Client: The target is a Costars domain-containing protein from Cucujiformia: MYRVKQPPKGSLSELRAFKATIHVSKEMMELCDVINQFGERLFSENEKPNDPRIVISFGELFSIYTAISDKVVGILLRARKYKFVDFEGECLFQRRDDHVPIIMLKPISEIRQILNDRIDEATKAIQESGAENLS

The starting nanobody is: QVQLQESGGGLVQAGGSLRLSCAASGSTRGIFENGWYRQAPGKEREFVAAILVFDETNYADSVKGRFTISRDNAKNTVYLQMNSLKPEDTAVYYCAVHTVRMPGKTYWGQGTQVTVSS

This is the structural model for those sequences.
Amino acid sequence: MYRVKQPPKGSLSELRAFKATIHVSKEMMELCDVINQFGERLFSENEKPNDPRIVISFGELFSIYTAISDKVVGILLRARKYKFVDFEGECLFQRRDDHVPIIMLKPISEIRQILNDRIDEATKAIQESGAENLS
Amino acid sequence: QVQLQESGGGLVQAGGSLRLSCAASGSTRGIFENGWYRQAPGKEREFVAAILVFDETNYADSVKGRFTISRDNAKNTVYLQMNSLKPEDTAVYYCAVHTVRMPGKTYWGQGTQVTVSS
């Protein structure tokens, strides 16, 4: 029996995994866009003119995400796993950690490229699943 | 607010060493960068060294290999060890901290004079 890489055409489980990848990637990109918009350069121009890193407090970021505060911590933990951001501690709690600096490690353009590539790959995989058509 | 107090400046011969200290008091939470700047008479204030919240350091090219920035978090104090001093290192040295606030804010010390004689 031949091993076919694709499961029996668009299994619900596989489809949901690709959709989750797209959703998670968009969440991280939105977070990094917010950090880029509201944060400040980690080093001033006269300290290190070519450093693209940006810093914002957890408290400020949390207040921007007022409707989904516990979601922002989960998104931050994932973004740290992908090396898009860094911060001290294993987790972040409102009030206790409001002062904690959140540092975006890469330029926003690089983060967008990485995440859009991931989104495009998963989108293609969904389309190929559906493109097997009615057969 | 953060208040900063520099100490350790003085007169030293070329080739000598000095250690500057910067003690921070007040609201020290949210500091993400501690730094040293210097200003010689008639010149613009220039960056010397910085240490980040994750202990990453950055140095001006003119001081690399000679100066070392370090931090003692228990004492809320940042140090600048200055070795192999040259007459061109003569300046008023300022410590600075930058905090994460909206907007971000930089706090400066009063400065300490370093004079390097030839």

Consultant: All structures and binding outcomes here are computed predictions, not measurements.

Client: Numbering each chain sequentially, the first design swaps binder Arg29 to Leu, Phe32 to Tyr and Glu33 to Leu. Arg29 hydrogen-bonds to target Arg96 and His99; Phe32 meets target Leu42, Val55 and Pro101; Glu33 lies on target Phe43, near Glu47. Would binding get stronger?

Consultant: Yes, it is predicted to, and this becomes the working design. Leu29 keeps only a contact with His99, Tyr32 adds a hydrogen bond to target Glu40, and Leu33 covers Phe43 without repelling Glu47, which now bonds to binder His98. Removing that repulsion may help, but no swap is isolated.

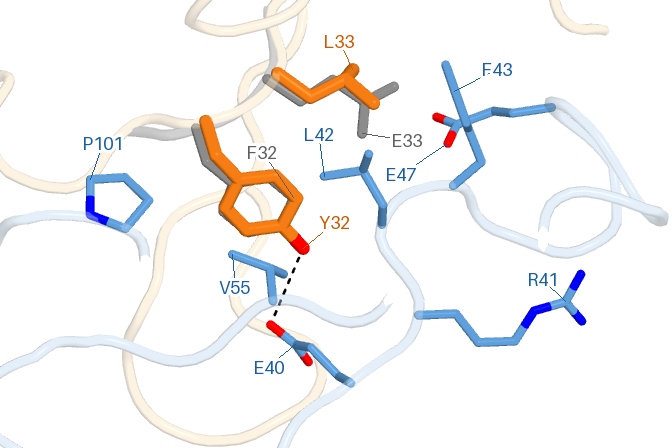
Phe32 to Tyr and Glu33 to Leu, old side chains gray and new orange, with target Glu40, Phe43 and Glu47 in blue. Throughout, dashed lines are the polar contacts of just the one model drawn; the text goes by what most predictions agree on, which may be fewer bonds.

Client: Next come Tyr32 to Arg, Phe54 to Leu and Gly104 to Ser. Phe54, in CDR2, rests against target Asp86, Phe87, Glu88 and Ile103; Gly104 grazes target Glu40. Does this favour binding or disfavour it?

Consultant: The prediction disfavours it. Arg32 forms a salt bridge and Ser104 a hydrogen bond with Glu40, but Leu54 loses Ile103. Polar gains may not repay losing two aromatic rings.

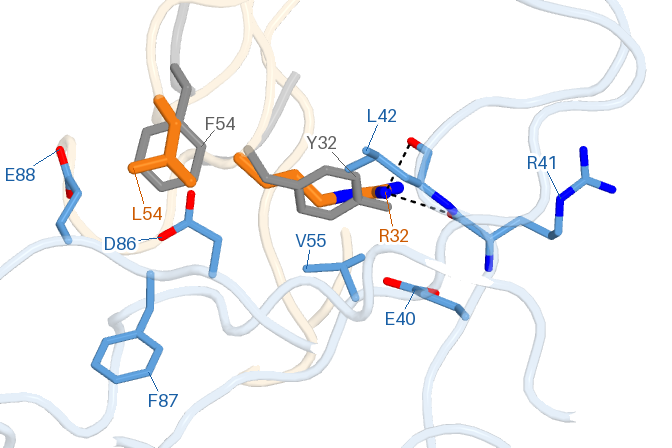
Tyr32 to Arg and Phe54 to Leu, with target Glu40 and Phe87.

Client: Do Tyr32 to Phe, Leu52 to Ile and Glu56 to Gln do anything at all? Leu52 touches target Leu42 and Phe43; Glu56 forms salt bridges with target Lys48 and Arg53.

Consultant: Not really; they are predicted neutral and are not kept. Phe32 and Ile52 preserve the nonpolar contacts, and Gln56 hydrogen-bonds to Arg53, perhaps softening the loss of charge.

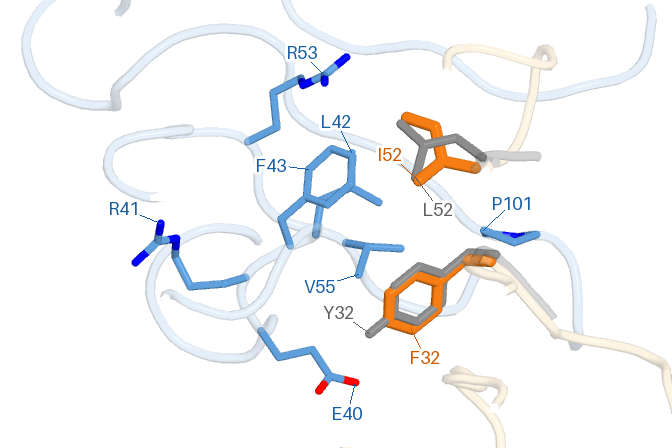
Tyr32 to Phe and Leu52 to Ile, with target Leu42 and Phe43.

Client: Are Arg101 to Ser and Pro103 to His likely to hurt? Neither CDR3 residue has a lasting target contact.

Consultant: No, they are expected to help, and this becomes the working design. Neither new residue settles against the target, so contacts don't explain the gain.

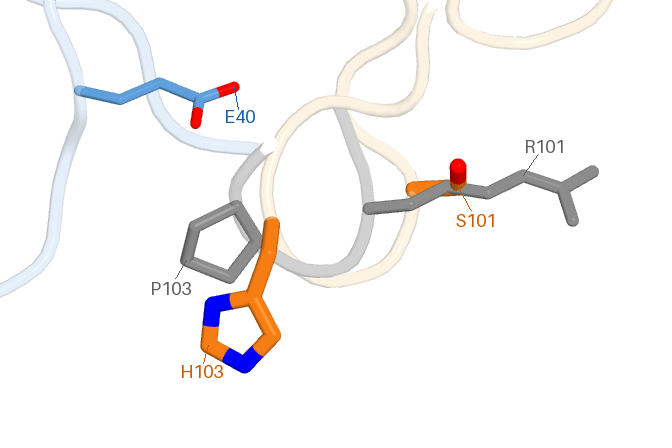
Arg101 to Ser and Pro103 to His, with target Glu40.

Client: Label Val53 to Leu, Val100 to Leu and Gly104 to Ala as gain, loss or neutral. Val53 skims target Glu88 and Ile103; Val100 sits against target Ser57 and Pro101.

Consultant: A predicted loss. Leu53 reaches Pro101 and Leu100 adds target Val55 and Ile56, but Ala104 has no stable partner and binder Phe54 loses Ile103. The added bulk may shift the fit.

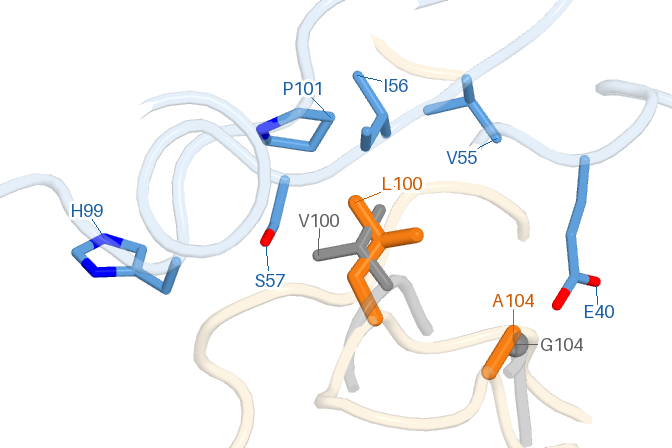
Val100 to Leu and Gly104 to Ala, with target Glu40, Ile56 and Ser57.

Client: Would binding strengthen if Val100 to Leu and Gly104 to Ala came with His98 to Lys instead? His98 hydrogen-bonds to target Glu47.

Consultant: No, predicted binding stays about level, so the working design stands. Lys98 forms a salt bridge with Glu47, Leu100 spreads as before, and Ala104 meets target Glu40. Either adding lysine or retaining binder Val53 could explain the difference from the previous design.

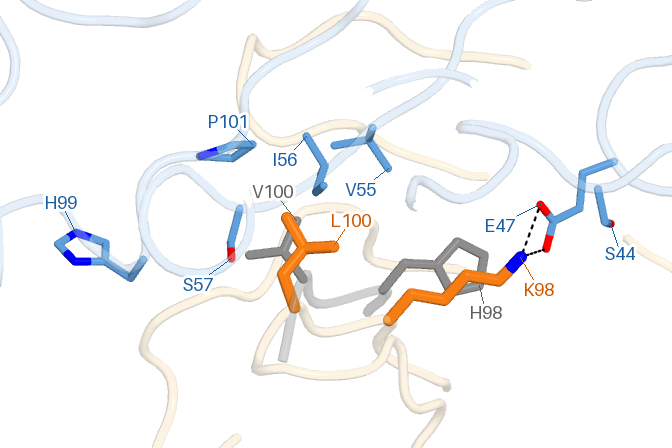
Val100 to Leu and His98 to Lys, with target Glu47 and Ser57.

Client: Do Tyr32 to Ile and Phe54 to Leu favour binding or disfavour it? Tyr32 now touches just target Leu42, Val55 and Pro101; Phe54 covers the patch around target Phe87.

Consultant: They strongly disfavour it, as modelled. Target Ile103 trades Leu54 for Ile32, and binder Glu56, Asn58 and His98 lose bonds to target Lys48 or Glu47. Without the rings, the binder may sit differently.

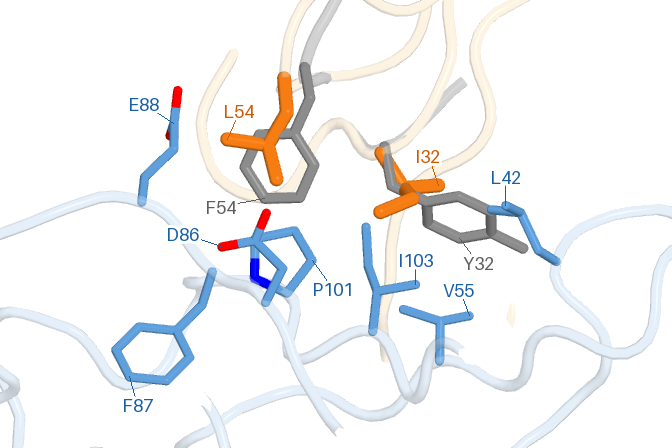
Tyr32 to Ile and Phe54 to Leu, with target Val55, Phe87 and Ile103.

Client: Do Ile31 to Leu and Leu52 to Pro change anything? Ile31 brushes target Pro101; Leu52 leans on target Leu42 and Phe43.

Consultant: Yes, predicted binding weakens greatly, and the binder cannot be placed reliably. Proline may distort the CDR2 backbone, though its effect is not isolated.

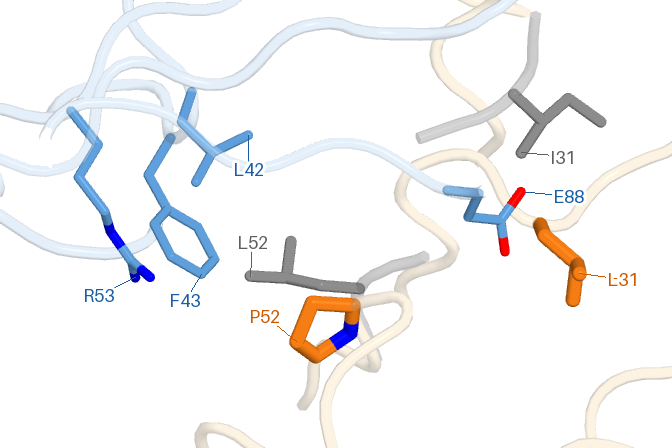
Leu52 to Pro and Ile31 to Leu, overlaid on the earlier pose, with target Leu42 and Phe43.

Client: Would Tyr32 to Leu and Leu33 to Ala hurt? These CDR1 neighbours cover target Leu42 and Phe43, respectively.

Consultant: Yes, severely in the prediction, with no dependable arrangement emerging. Smaller side chains probably leave that nonpolar surface poorly covered.

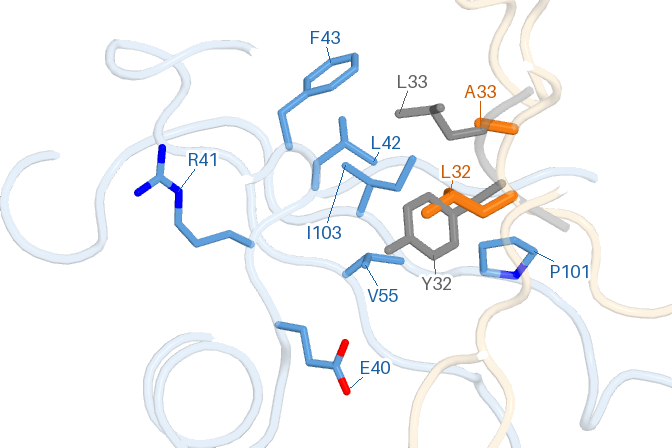
Tyr32 to Leu and Leu33 to Ala, with target Leu42, Phe43 and Val55.

Client: Gain, loss or neutral for Leu33 to Val and Phe54 to Ser, which face target Phe43 and the Phe87 patch?

Consultant: A large predicted loss, with the binder's placement uncertain. Both swaps remove nonpolar surface, plausibly loosening two contact areas at once.

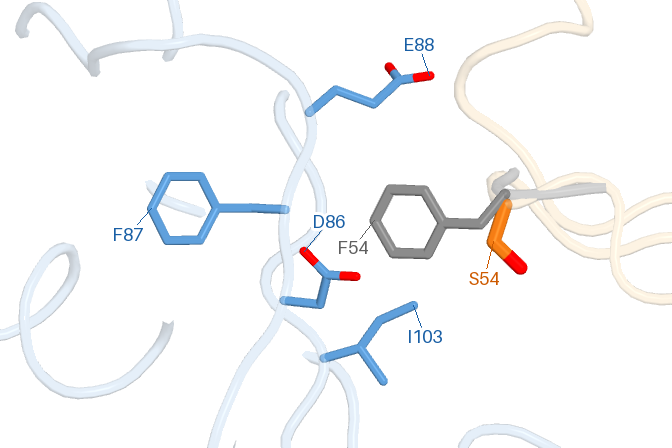
Phe54 to Ser, overlaid on the earlier pose, with target Phe87 and Ile103.

Client: Would Leu29 to Phe and Asn58 to Gly strengthen binding? Leu29 touches target His99; Asn58 touches target Phe43 and Lys48 and hydrogen-bonds to the Glu47 backbone.

Consultant: No, it is predicted to weaken sharply. Phe29 retains His99, but Gly58 holds nothing, and binder Glu56 loses its bridge to Lys48. Asparagine may steady this target loop.

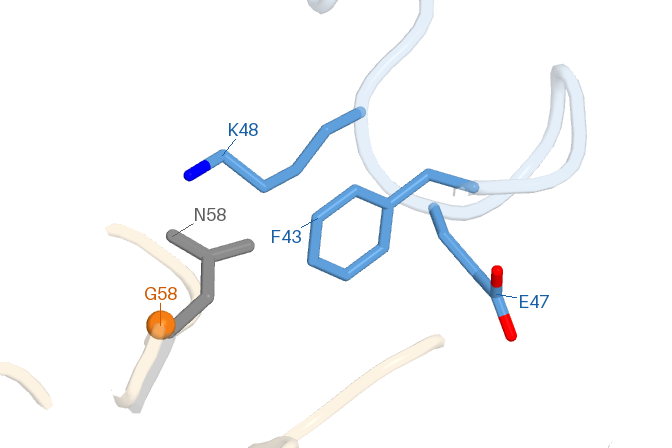
Asn58 to Gly, with target Phe43, Glu47 and Lys48.

Client: Are Gly30 to Ser and Val100 to Ser favourable or unfavourable? Gly30 grazes target His99 and Pro101; Val100 meets target Ser57 and Pro101.

Consultant: Very unfavourable, as computed, with no trustworthy complex. Serine may crowd binder position 30 or be too polar at 100.

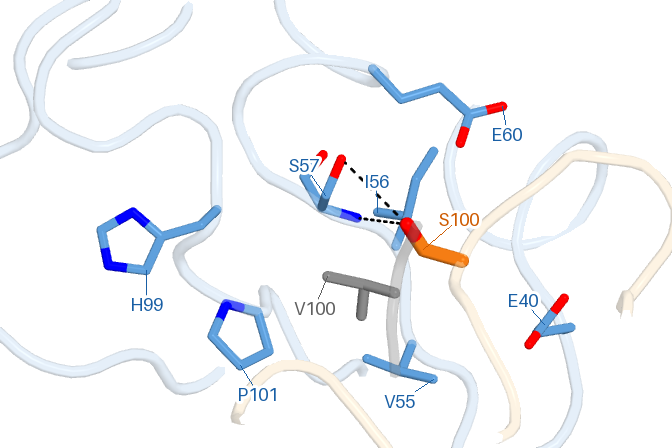
Val100 to Ser, with target Ser57 and Pro101.

Client: Do Gly30 to Leu, Leu33 to Met and Asn58 to Ala matter? Gly30 lies near target His99; the others share target Phe43.

Consultant: Yes, modelled binding is far weaker. Leu30 meets His99, and Met33 and Ala58 still touch Phe43, but target Glu47 loses its hydrogen bonds from binder positions 58 and 98. Packing alone may not replace them.

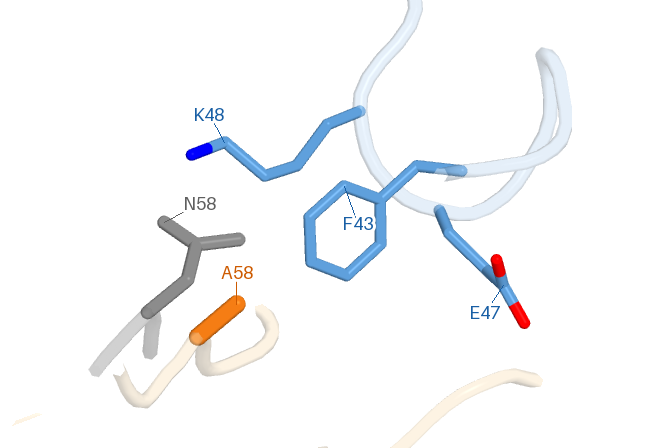
Asn58 to Ala, with target Phe43, Glu47 and Lys48.

Client: Are Leu29 to Arg and Glu56 to Tyr likely to hurt? Leu29 contacts target His99; Glu56 pairs with target Lys48 and Arg53.

Consultant: Yes, a steep drop is expected, and no pose is convincing. The starting design accommodates Arg29, and another tolerates Gln56, so tyrosine's bulk is my suspect.

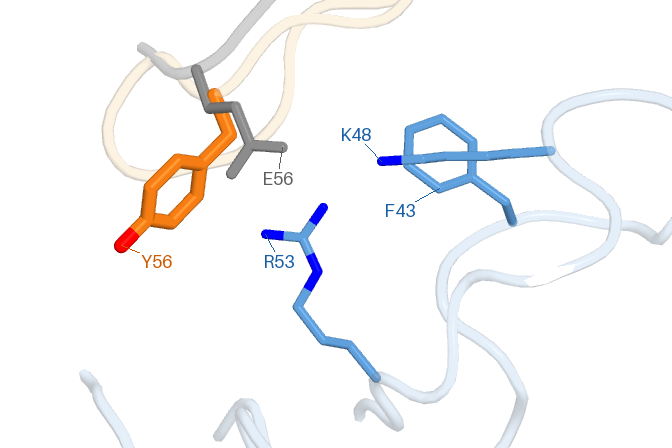
Glu56 to Tyr, with target Lys48 and Arg53.

Client: How would you label Tyr32 to Gly, Phe54 to Ile and Asn58 to Ser? Their target partners include Leu42, Phe87 and Glu47, respectively.

Consultant: A heavy predicted loss, without a reliable structure. Two rings and a hydrogen-bonding amide disappear together, and any could be responsible.

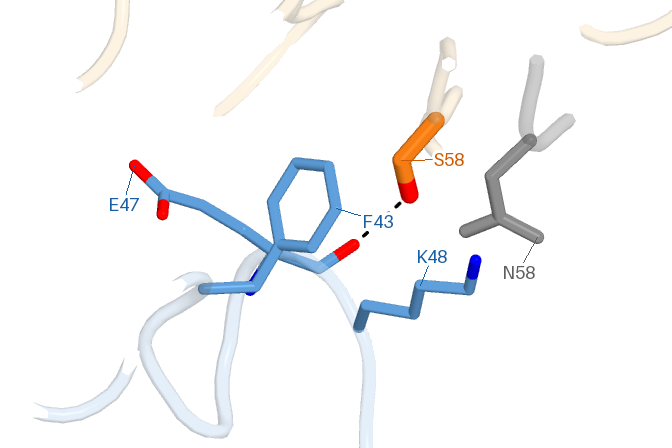
Asn58 to Ser, with target Phe43, Glu47 and Lys48.

Client: Would binding improve with Leu29 to Ile, Leu33 to His and Val100 to Gly? Their target partners include His99, Phe43 and Pro101, respectively.

Consultant: No, it is predicted to fall greatly. Ile29 keeps His99 and His33 adds a bond to target Glu47, but binder His98 loses its own, and Gly100 only skims target Ser57 and Glu60. Losing valine's packing probably contributes.

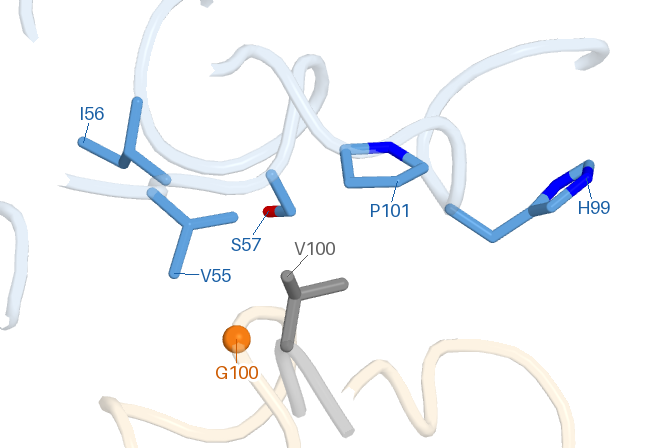
Val100 to Gly, with target Ser57 and Pro101.

Client: Do Leu29 to Ser and Asn34 to Thr favour binding or disfavour it? Leu29 touches target His99; Asn34 has no consistent target partner.

Consultant: Neither, the prediction suggests, so they are not kept. Ser29 still meets His99 and Thr34 stays uninvolved, implying that position 29 need not be hydrophobic.

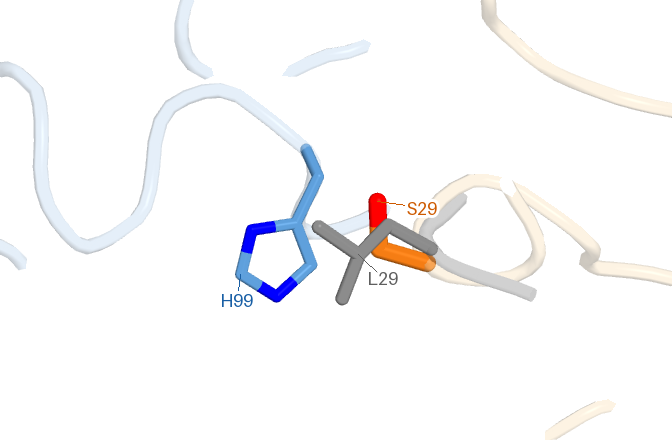
Leu29 to Ser, with target His99.

Client: Do Tyr32 to Arg and Glu56 to Asp have any effect? Tyr32 covers target Leu42, Val55 and Pro101; Glu56 bridges target Lys48 and Arg53.

Consultant: Yes, computed binding is much weaker, leaving the pose unresolved. Arginine may suit that nonpolar patch poorly, and aspartate may be too short for both bridges.

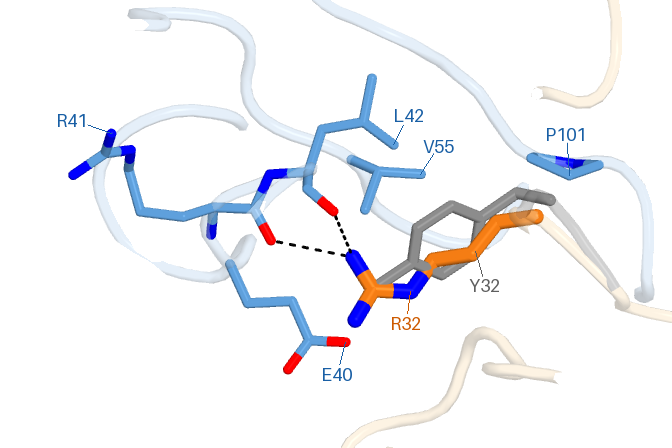
Tyr32 to Arg, with target Glu40, Leu42 and Val55.

Client: Which design is best overall?

Consultant: The fourth, predicted to bind far better than the start. It carries Arg29 to Leu, Phe32 to Tyr, Glu33 to Leu, Arg101 to Ser and Pro103 to His: QVQLQESGGGLVQAGGSLRLSCAASGSTLGIYLNGWYRQAPGKEREFVAAILVFDETNYADSVKGRFTISRDNAKNTVYLQMNSLKPEDTAVYYCAVHTVSMHGKTYWGQGTQVTVSS

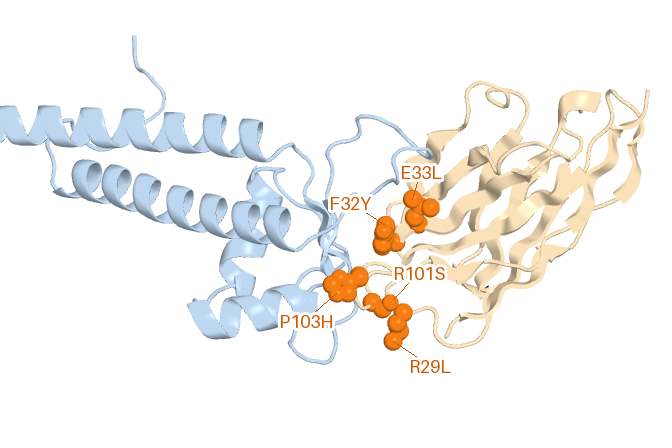
The final complex, target pale blue and binder pale orange, with changed side chains as orange spheres.

Client: What does this target want from a binder?

Consultant: Because the swaps come in groups, each preference is an inference. The predictions favour aromatic rings at binder position 32, against target Leu42, Val55 and Pro101, and at 54, against target Phe87 and Ile103. They favour leucine at 33 and leucine or isoleucine at 52 over target Phe43, and a nonpolar side chain such as valine at 100, beside target Ser57 and Pro101.

Around that core, they favour binder Asn58 and a hydrogen-bond donor at 98 for target Glu47, which the binder's unchanged framework residues Tyr37 and Phe47 also contact, and glutamate or glutamine at 56 facing target Arg53. Binder Ser101 and His103 are favoured together for unclear reasons, while position 29 looks permissive.

They disfavour shrinking the core side chains, proline at 52, tyrosine or aspartate at 56, and possibly replacing binder Gly30 or placing an acid beside target Glu47.